# Designing a minibinder for a DUF4136 domain protein

The target is a DUF4136 domain-containing protein from Cytophagales.

Target sequence: MGLLIWKYQRSSWILLFILFVSTTQLWAQSNAAKVQAIDEVYRQARISISQKKWLSNHFTINLKRHNLNHSGYYHYSEKFYYALVTPSSPLLQLALVRREKENVDYQQEFLFNPEGKLIYFHEKQNDVKNHPYREVKVYFERGKLLVWNQSNQTDLRLKVGLSPKERVKIILKEARLLQKKLARQLEEM

Starting binder sequence: MSKKIKTYYIKINGKKYKVVFIIEHISEKENSIDPDVYPAPDDEVEDKLFKLLDNYPSSIEEFAKNH

A model of the two together, with the target as the first chain:
């Protein structure tokens, strides 16, 4: 009785453990595969850029007087890579944004899928000497956070008080604003 | 290739600024939009001016009409 019950209970516990491990692994593999697929879209986007397959717009603001000893220097640039679905309907593929503010350099990349949804965001924050303080890679599926990867170094000169969830809302809003900005640029051309 | 120049005159904190956008078709597939500001702004004005330029053309056109 006791030995048989112990053997049966042990087998049930082992089965539950195997089931738990198996479901956890399937979930982890699914997210990793989705991230890998998005990384491949990014790689293909960079190849398309190098092959000049897309139209590009370059917008630059340089307030020259602010290059005095790094205080108040203000530089902003963006590059949009896009295709035209119709002559008045751009499809933004990749947006590269750089801004320099208060001796910190921000570099951002926004990658869109063919449906015009943001799927990848990459941000680097560097000091004037180009040493990275923070790097964030964010992956999206259907407008929702999939993966948040952050190489954490606390930037003592820049404080980030927002949770990843709050930052995701801001990132998604900025992506929509960039798409609208491209459309407005094309109206002026 | 073509080149467009758009000029706006704005007033911030009692001081006049000339804002010039150079819009250029560099090649078949490449375009540029390059604002310049004369005179160069002070620190006080820099943030406000950047926001106007960043949202080109909507913000600068609207601001120029009201100022």
């Amino acid at each position: 009785m006791g030995l048989l019950i112990w053997k049966y209970q042990r087998s049930s516990w082992i089965l539950l453990f195997i089931l738990f491990v198996s479901t956890t692994q399937l979930w982890a593999q699914s997210n990793a595969a989705k991230v890998q697929a998005i990384d491949e879209v990014y790689r293909q986007a960079r190849i398309s850029i190098s092959q000049k397959k897309w139209l590009s717009n370059h917008f630059t603001i340089n307030l020259k007087r602010h290059n005095l000893n790094h205080s108040g220097y203000y530089h902003y640039s963006e590059k949009f890579y896009y295709a035209l679905v119709t002559p008045s309907s751009p499809l933004l593929q990749l947006a590269l944004v750089r801004r320099e503010k208060e001796n910190v350099d921000y570099q951002q990349e926004f990658l869109f899928n063919p449906e015009g949804k943001l799927i990848y965001f990459h941000e680097k924050q560097n000091d004037v000497k180009n040493h990275p303080y923070r790097e964030v890679k964010v992956y999206f599926e259907r407008g929702k956070l999939l993966v948040w990867n952050q190489s954490n170094q606390t930037d003592l000169r820049l404080k980030v008080g927002l949770s990843p969830k709050e930052r995701v809302k801001i990132i998604l809003k900025e992506a929509r604003l960039l798409q609208k900005k491209l459309a407005r640029q094309l109206e002026e051309m | 290739m073509s080149k467009k120049i758009k000029t706006y005159y704005i007033k911030i904190n009692g001081k006049k600024y000339k804002v010039v956008f150079i819009i250029e078709h560099i090649s078949e597939k490449e375009n540029s939009i390059d604002p310049d500001v004369y005179p160069a702004p002070d620190d006080e004005v820099e943030d406000k001016l950047f926001k106007l330029l960043d949202n080109y053309p909507s913000s600068i056109e609207e601001f120029a009409k009201n100022h």

All structures and outcomes here are computed predictions, and none has been measured.

## The paired strand and nearby loops

The first candidate mutates the binder's asparagine 31 to glutamine, proline 41 to leucine, proline 57 to alanine and glutamate 61 to glycine. On the target, these respectively touch Ser56–His58 and Met189; Arg65 and His66; Arg184 and Glu188; and the like-charged Glu188. How does it fare against the reference, the best design so far?

It is predicted to fare far worse. Gln31 keeps the backbone pairing but loses the target's Asn57, while Ala57 gives up most of the proline's packing. These losses may outweigh Leu41's new contact with the target's Leu63.

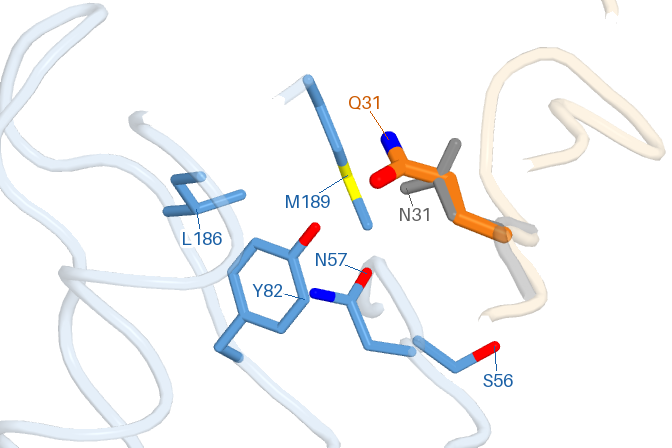
Asparagine 31 to glutamine near target Ser56, Asn57 and Met189, with the old side chain gray, the new one orange and target residues blue. Throughout, dashed lines are the polar contacts of just the one model drawn; the text counts only contacts that most of the models share.

Next come phenylalanine 21 to leucine, proline 41 to lysine, glutamate 46 to arginine and phenylalanine 50 to glutamine. The first grazes target Phe59, the second meets Arg65 and His66, and the last two cover Ile61, Leu63, Tyr74 and Tyr76 between them. Is binding preserved?

No, predicted binding is greatly reduced, with no reliable placement of the binder. Polar glutamine may suit this hydrophobic patch poorly, though any of the mutations could contribute.

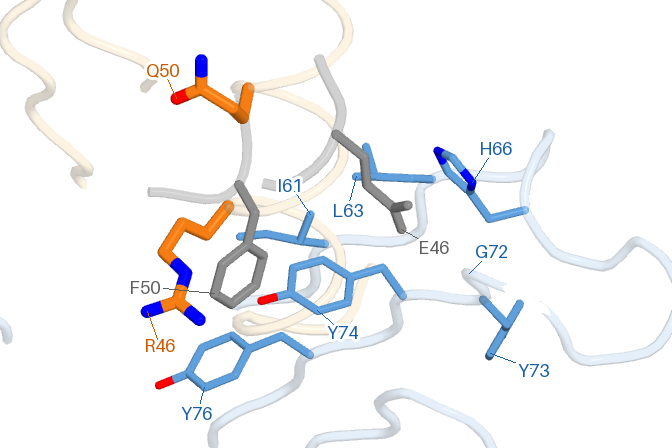
Glutamate 46 to arginine and phenylalanine 50 to glutamine, overlaid on the reference pose near target Ile61, Leu63, Tyr74 and Tyr76.

Histidine 25 rests on target Met189, asparagine 31 hydrogen-bonds to target Asn57, and glutamate 46 lies against target Leu63 and Tyr74. How does mutating them to phenylalanine, tyrosine and glycine, respectively, change binding?

It sharply erodes predicted binding. Phe25 still covers the methionine, but Tyr31 loses that hydrogen bond and Gly46 leaves the patch almost bare. Glycine may also loosen the binder's first helix.

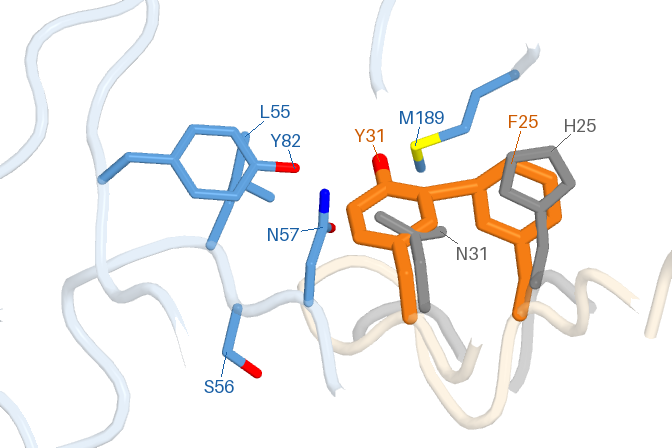
Asparagine 31 to tyrosine and histidine 25 to phenylalanine, near target Leu55, Asn57 and Met189.

The backbone of the binder's Asp42 hydrogen-bonds to target Arg65. Does aspartate 42 to leucine give better affinity?

No, predicted affinity is far poorer, and the binder finds no convincing position. A backbone contact hardly explains this. Acidic residues often stabilize the start of a helix, a role leucine may be unable to fill here.

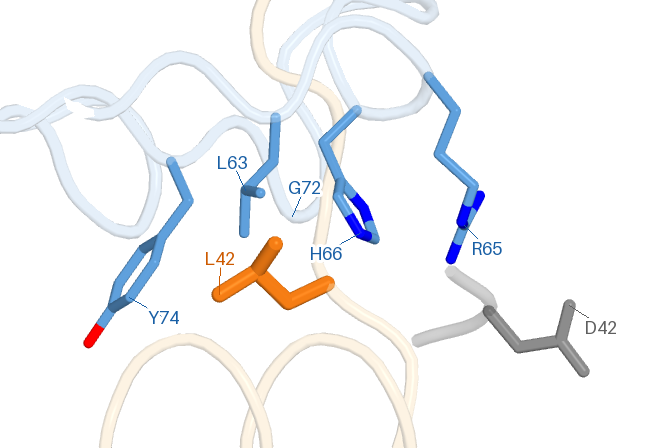
Aspartate 42 to leucine, overlaid on the reference pose near target Arg65 and His66.

## The hydrophobic face of the target's sheet

This candidate combines isoleucine 33 to leucine, aspartate 47 to arginine, leucine 53 to glycine and proline 57 to threonine. Ile33 packs against target Phe59, Gln185 and Met189, while the others respectively touch target Tyr74 (faintly), Ile61, and Arg184 with Glu188. How does it fare?

It is predicted to fare far worse. The binder shifts, Leu33 retains only backbone hydrogen bonds, and the other three lose steady contact. Losing so much packing at once is the likely cause.

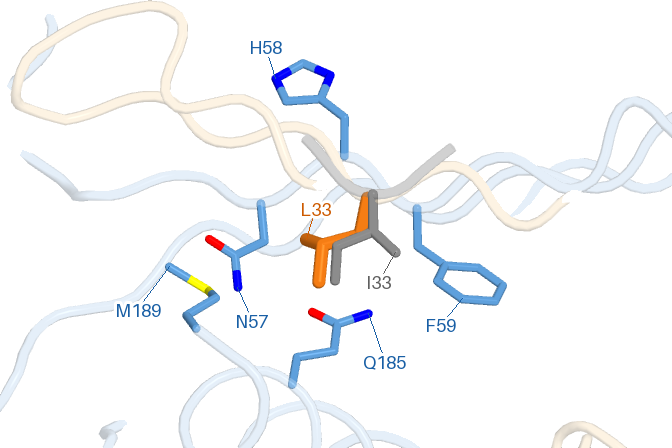
Isoleucine 33 to leucine, near target Phe59, Gln185 and Met189.

The binder's Lys6 forms a salt bridge with target Glu188, Glu28 and Glu30 skim target Leu55 and Ser56, and Glu46 lies on target Leu63 and Tyr74. Is binding preserved with lysine 6 to arginine, glutamate 28 to glutamine, glutamate 30 to aspartate and glutamate 46 to lysine?

No, predicted binding drops steeply. The binder moves and Arg6 makes no salt bridge. Lys46 keeps its packing, but its positive charge may be unwelcome near target Arg65.

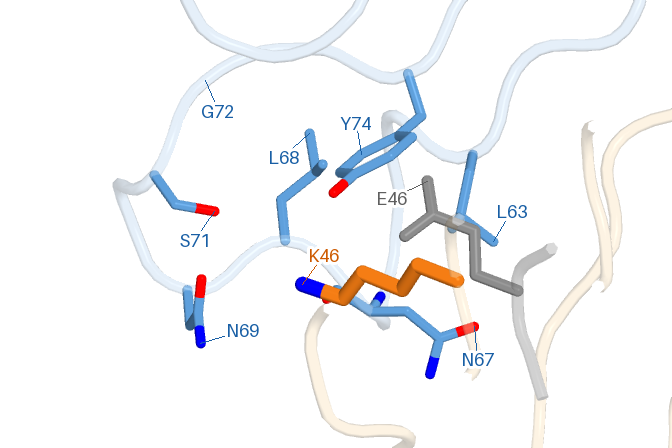
Glutamate 46 to lysine, near target Leu63 and Tyr74.

Now take proline 41 to arginine, phenylalanine 50 to methionine, proline 57 to aspartate and serine 58 to tryptophan. On the target, Pro41 meets Arg65 and His66, Phe50 covers Ile61, Tyr74 and Tyr76, Pro57 touches Arg184 and Glu188, and Ser58 grazes Arg184. How does binding change?

Predicted binding erodes. Trp58 gains packing on target Phe59, Lys181 and Arg184, but Arg41 disengages, Met50 misses target Tyr76 and Asp57 misses target Glu188. The gain apparently cannot offset the losses.

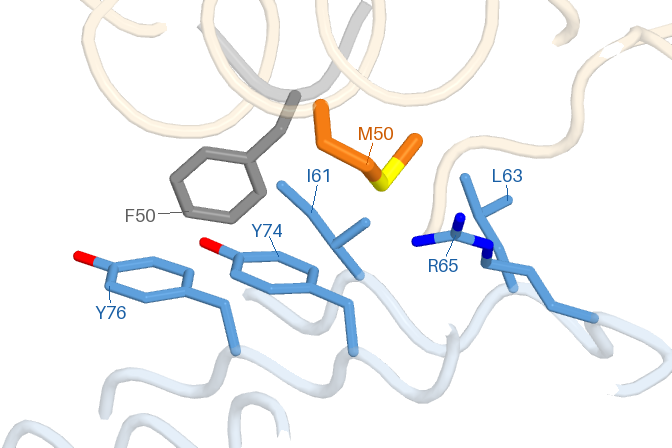
Phenylalanine 50 to methionine, near target Ile61, Tyr74 and Tyr76.

Another candidate carries isoleucine 23 to proline, alanine 40 to methionine, glutamate 46 to methionine and leucine 53 to isoleucine. The originals respectively touch target Met189, Arg65 (lightly), Leu63 with Tyr74, and Ile61. Does it have better affinity?

No, predicted affinity is much poorer, and no dependable complex emerges. Proline lacks a backbone NH and could disrupt the binder's second strand, though its effect is not isolated.

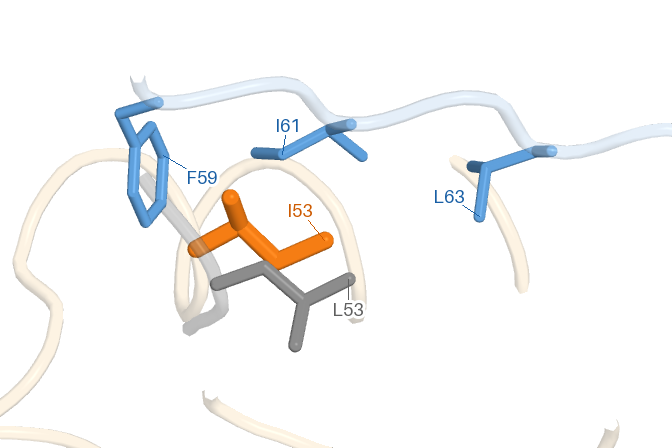
Leucine 53 to isoleucine, overlaid on the reference pose near target Phe59, Ile61 and Leu63.

## Around the two ends of the binder's first helix

The binder's Asp54 makes a salt bridge and a backbone hydrogen bond with target Lys181, and sits near the like-charged target Glu78. How does aspartate 54 to proline fare?

It is predicted to fare better and becomes the reference. Pro54 keeps the backbone hydrogen bond and packs against target Ile61 and Tyr76. Added hydrophobic contact and relief of repulsion probably outweigh the lost salt bridge.

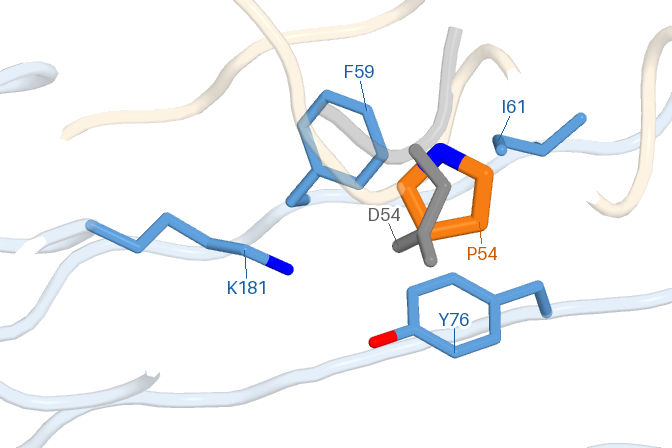
Aspartate 54 to proline, near target Ile61, Tyr76 and Lys181.

The backbone of the binder's Pro41 hydrogen-bonds to target Arg65. Is binding preserved with proline 41 to histidine?

Yes, predicted binding is essentially preserved, and the reference stays. His41 loses that bond and only brushes target Leu63, which suggests the bond is dispensable.

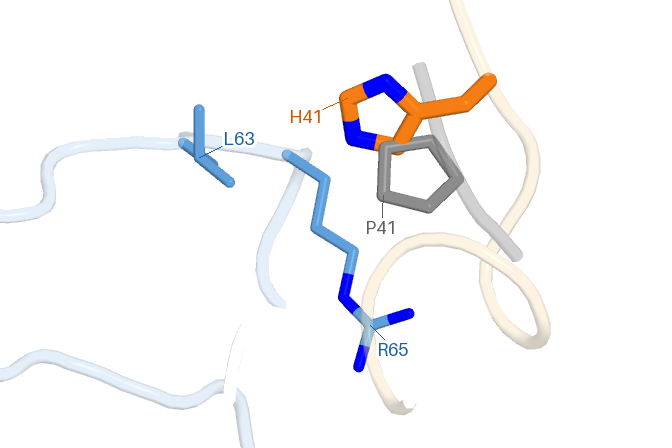
Proline 41 to histidine, near target Leu63 and Arg65.

The binder's Leu53 rests against target Ile61. How does leucine 53 to phenylalanine change binding?

It erodes predicted binding. Phe53 keeps that contact, but the binder's Pro35 and Leu49 lose their packing on target Phe59 and Leu63, respectively. The larger ring may crowd its neighbors.

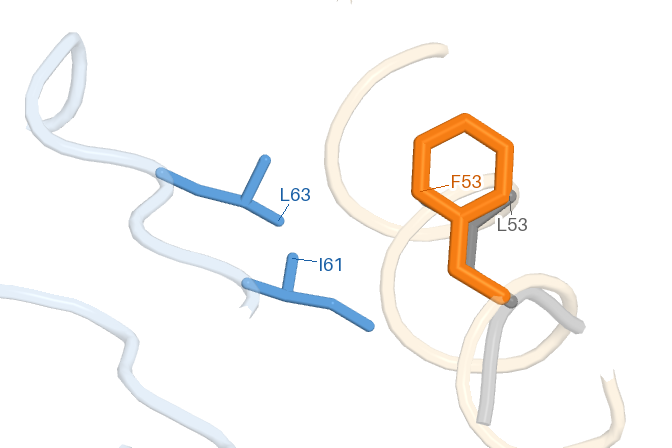
Leucine 53 to phenylalanine, near target Ile61 and Leu63.

## The rim and the central patch

The binder's Glu28, Asp42 and Ser58 only graze target Leu55, Arg65 and Arg184, respectively. Do glutamate 28 to arginine, aspartate 42 to glutamate and serine 58 to isoleucine together give better affinity?

No, predicted affinity is about equal, so none is kept. Ile58 packs against target Lys180, Lys181 and Arg184 with no net benefit. Glu42 has no steady contact yet is tolerated, consistent with a structural role for an acidic residue there.

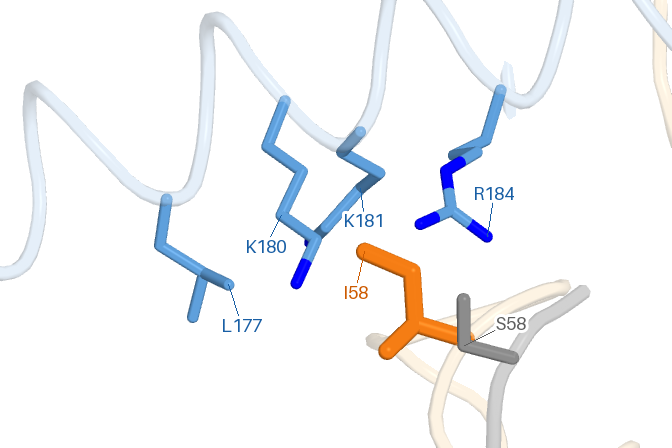
Serine 58 to isoleucine, near target Lys180, Lys181 and Arg184.

The next candidate mutates isoleucine 23, glutamate 28 and glutamate 30 each to leucine. Ile23 packs against target Met189, while the glutamates skim target Leu55, Ser56 and His58. How does it fare?

It is predicted to fare far worse, with no trustworthy placement. The old contacts explain little. Leucines at probably exposed sites, or the loss of strand-favoring isoleucine, might unsettle the binder's sheet.

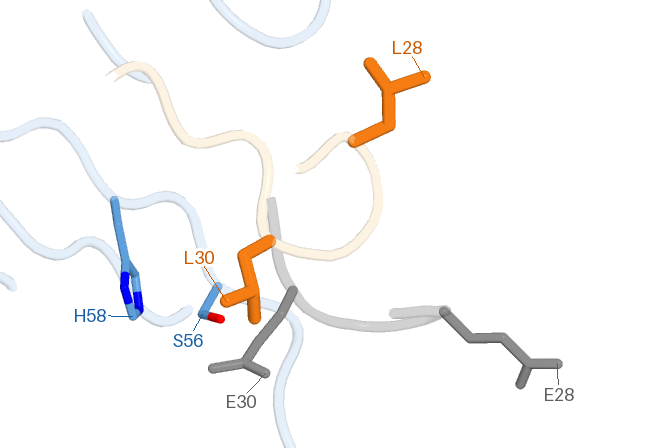
Glutamate 30 to leucine and glutamate 28 to leucine, near target Ser56 and His58.

Consider histidine 25 to phenylalanine, proline 41 to tyrosine and glutamate 46 to leucine. In the reference, His25 grazes target Met189, Pro41 hydrogen-bonds to target Arg65, and Glu46 forms a salt bridge with that arginine while lying on target Leu63 and Tyr74. Is binding preserved?

Predicted binding is preserved and improved, and all three mutations enter the reference. Phe25 packs against target Met189, Tyr41 against target Leu63, and Leu46 against target Leu63 and Tyr74. Nonpolar coverage seems worth more than the salt bridge, although no single mutation can claim the gain.

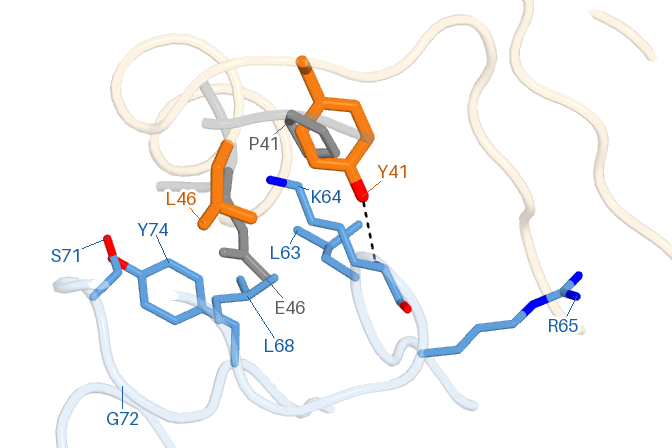
Glutamate 46 to leucine and proline 41 to tyrosine, near target Leu63, Arg65 and Tyr74.

The binder's Ile22 has no steady contact, Pro35 rests on target Ile61, and Ser58 grazes target Arg184. How do isoleucine 22 to threonine, proline 35 to valine and serine 58 to aspartate change binding?

They leave predicted binding about as it is and are not adopted. Thr22 stays clear of the target and Val35 keeps the proline's contact. Asp58 adds a salt bridge to target Arg184, apparently too little to lift this combination.

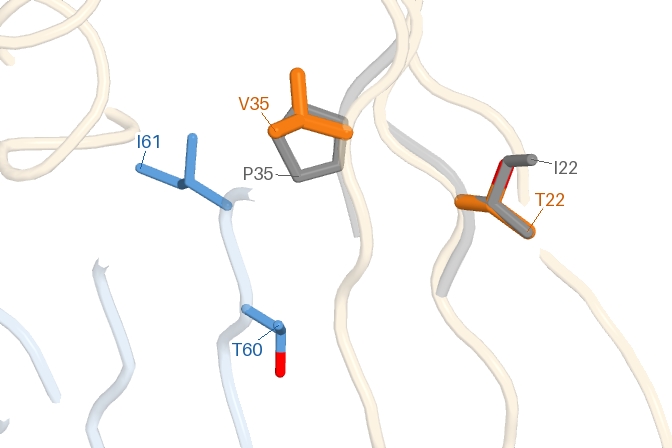
Proline 35 to valine and isoleucine 22 to threonine, with target Thr60 and Ile61.

The binder's Lys29 engages target Lys52, Leu55 and Ser56, and Leu53 touches target Ile61. Its Phe50 now nestles among target Leu63, Tyr74, His75, Tyr76, Arg99 and Lys101. Do lysine 29 to serine, phenylalanine 50 to asparagine and leucine 53 to arginine give better affinity?

No, predicted affinity is far poorer, with no credible bound position. Two polar replacements over the hydrophobic patch are the likeliest cause, though the serine may contribute.

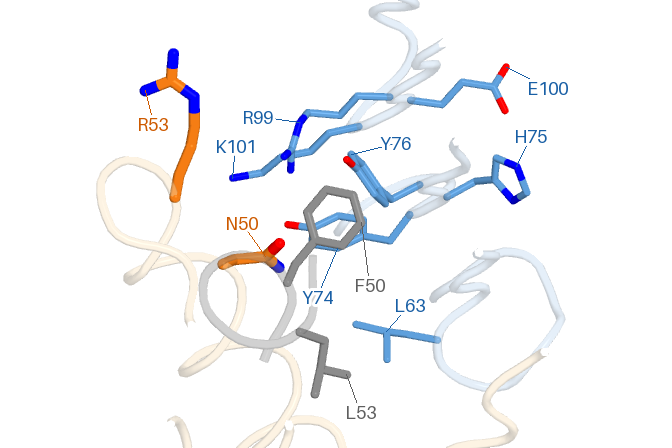
Phenylalanine 50 to asparagine and leucine 53 to arginine, overlaid on the reference pose near target Leu63, Tyr74, Tyr76 and Lys101.

This candidate joins aspartate 34 to threonine, proline 35 to valine, serine 58 to aspartate and phenylalanine 63 to tyrosine. Asp34 brushes target Thr60, Pro35 rests on target Ile61, Ser58 grazes target Arg184, and Phe63 has no steady contact. How does it fare?

It is predicted to fare better, and all four mutations are kept. Asp58 forms salt bridges with both Lys180 and Arg184 of the target, while the others' contacts are unchanged. Val35 and Asp58 brought no gain alongside Thr22, so contacts explain this only partly. Threonine's preference for strands may help at position 34.

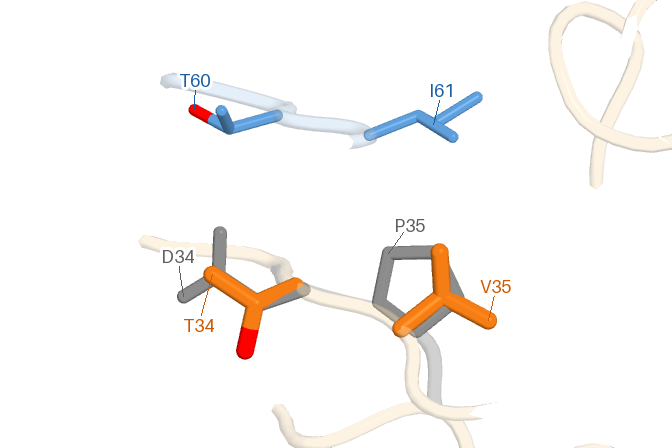
Proline 35 to valine and aspartate 34 to threonine, near target Thr60 and Ile61.

## What this target wants from a binder

That last candidate is the best overall, with a confidently modelled interface and far better predicted binding than the starting design.

Final binder sequence: MSKKIKTYYIKINGKKYKVVFIIEFISEKENSITVDVYPAYDDEVLDKLFKLLPNYPDSIEEYAKNH

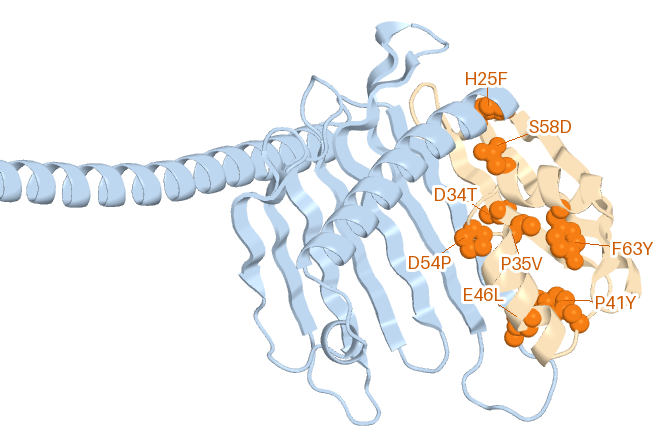
The final complex, with the target pale blue, the binder pale orange and side chains that differ from the start as orange spheres.

The predictions favor a binder strand that pairs, through Lys29, Asn31 and Ile33, with the backbone of target Ser56, His58 and Thr60. Beside it, the binder's Phe21, Ile23, Phe25 and Ile33 provide nonpolar cover for target Phe59 and Met189.

They also favor hydrophobic side chains over target Ile61, Leu63, Tyr74 and Tyr76: an aromatic ring at binder position 50, leucines at 46 and 53, and proline at 54. Along the target's last helix, the best design sets Lys6 against target Glu188, packs Pro57 against target Arg184 and Glu188, and pairs Asp58 with target Lys180 and Arg184.

The clearest things to avoid, each tested alone, are leucine in place of the binder's acidic residue 42 and a bulky phenylalanine at 53. Combined mutations also argue, less directly, against polar residues at 50 and 53, glycine or positive charge at 46, and replacing Ile23, Asn31 or Pro57.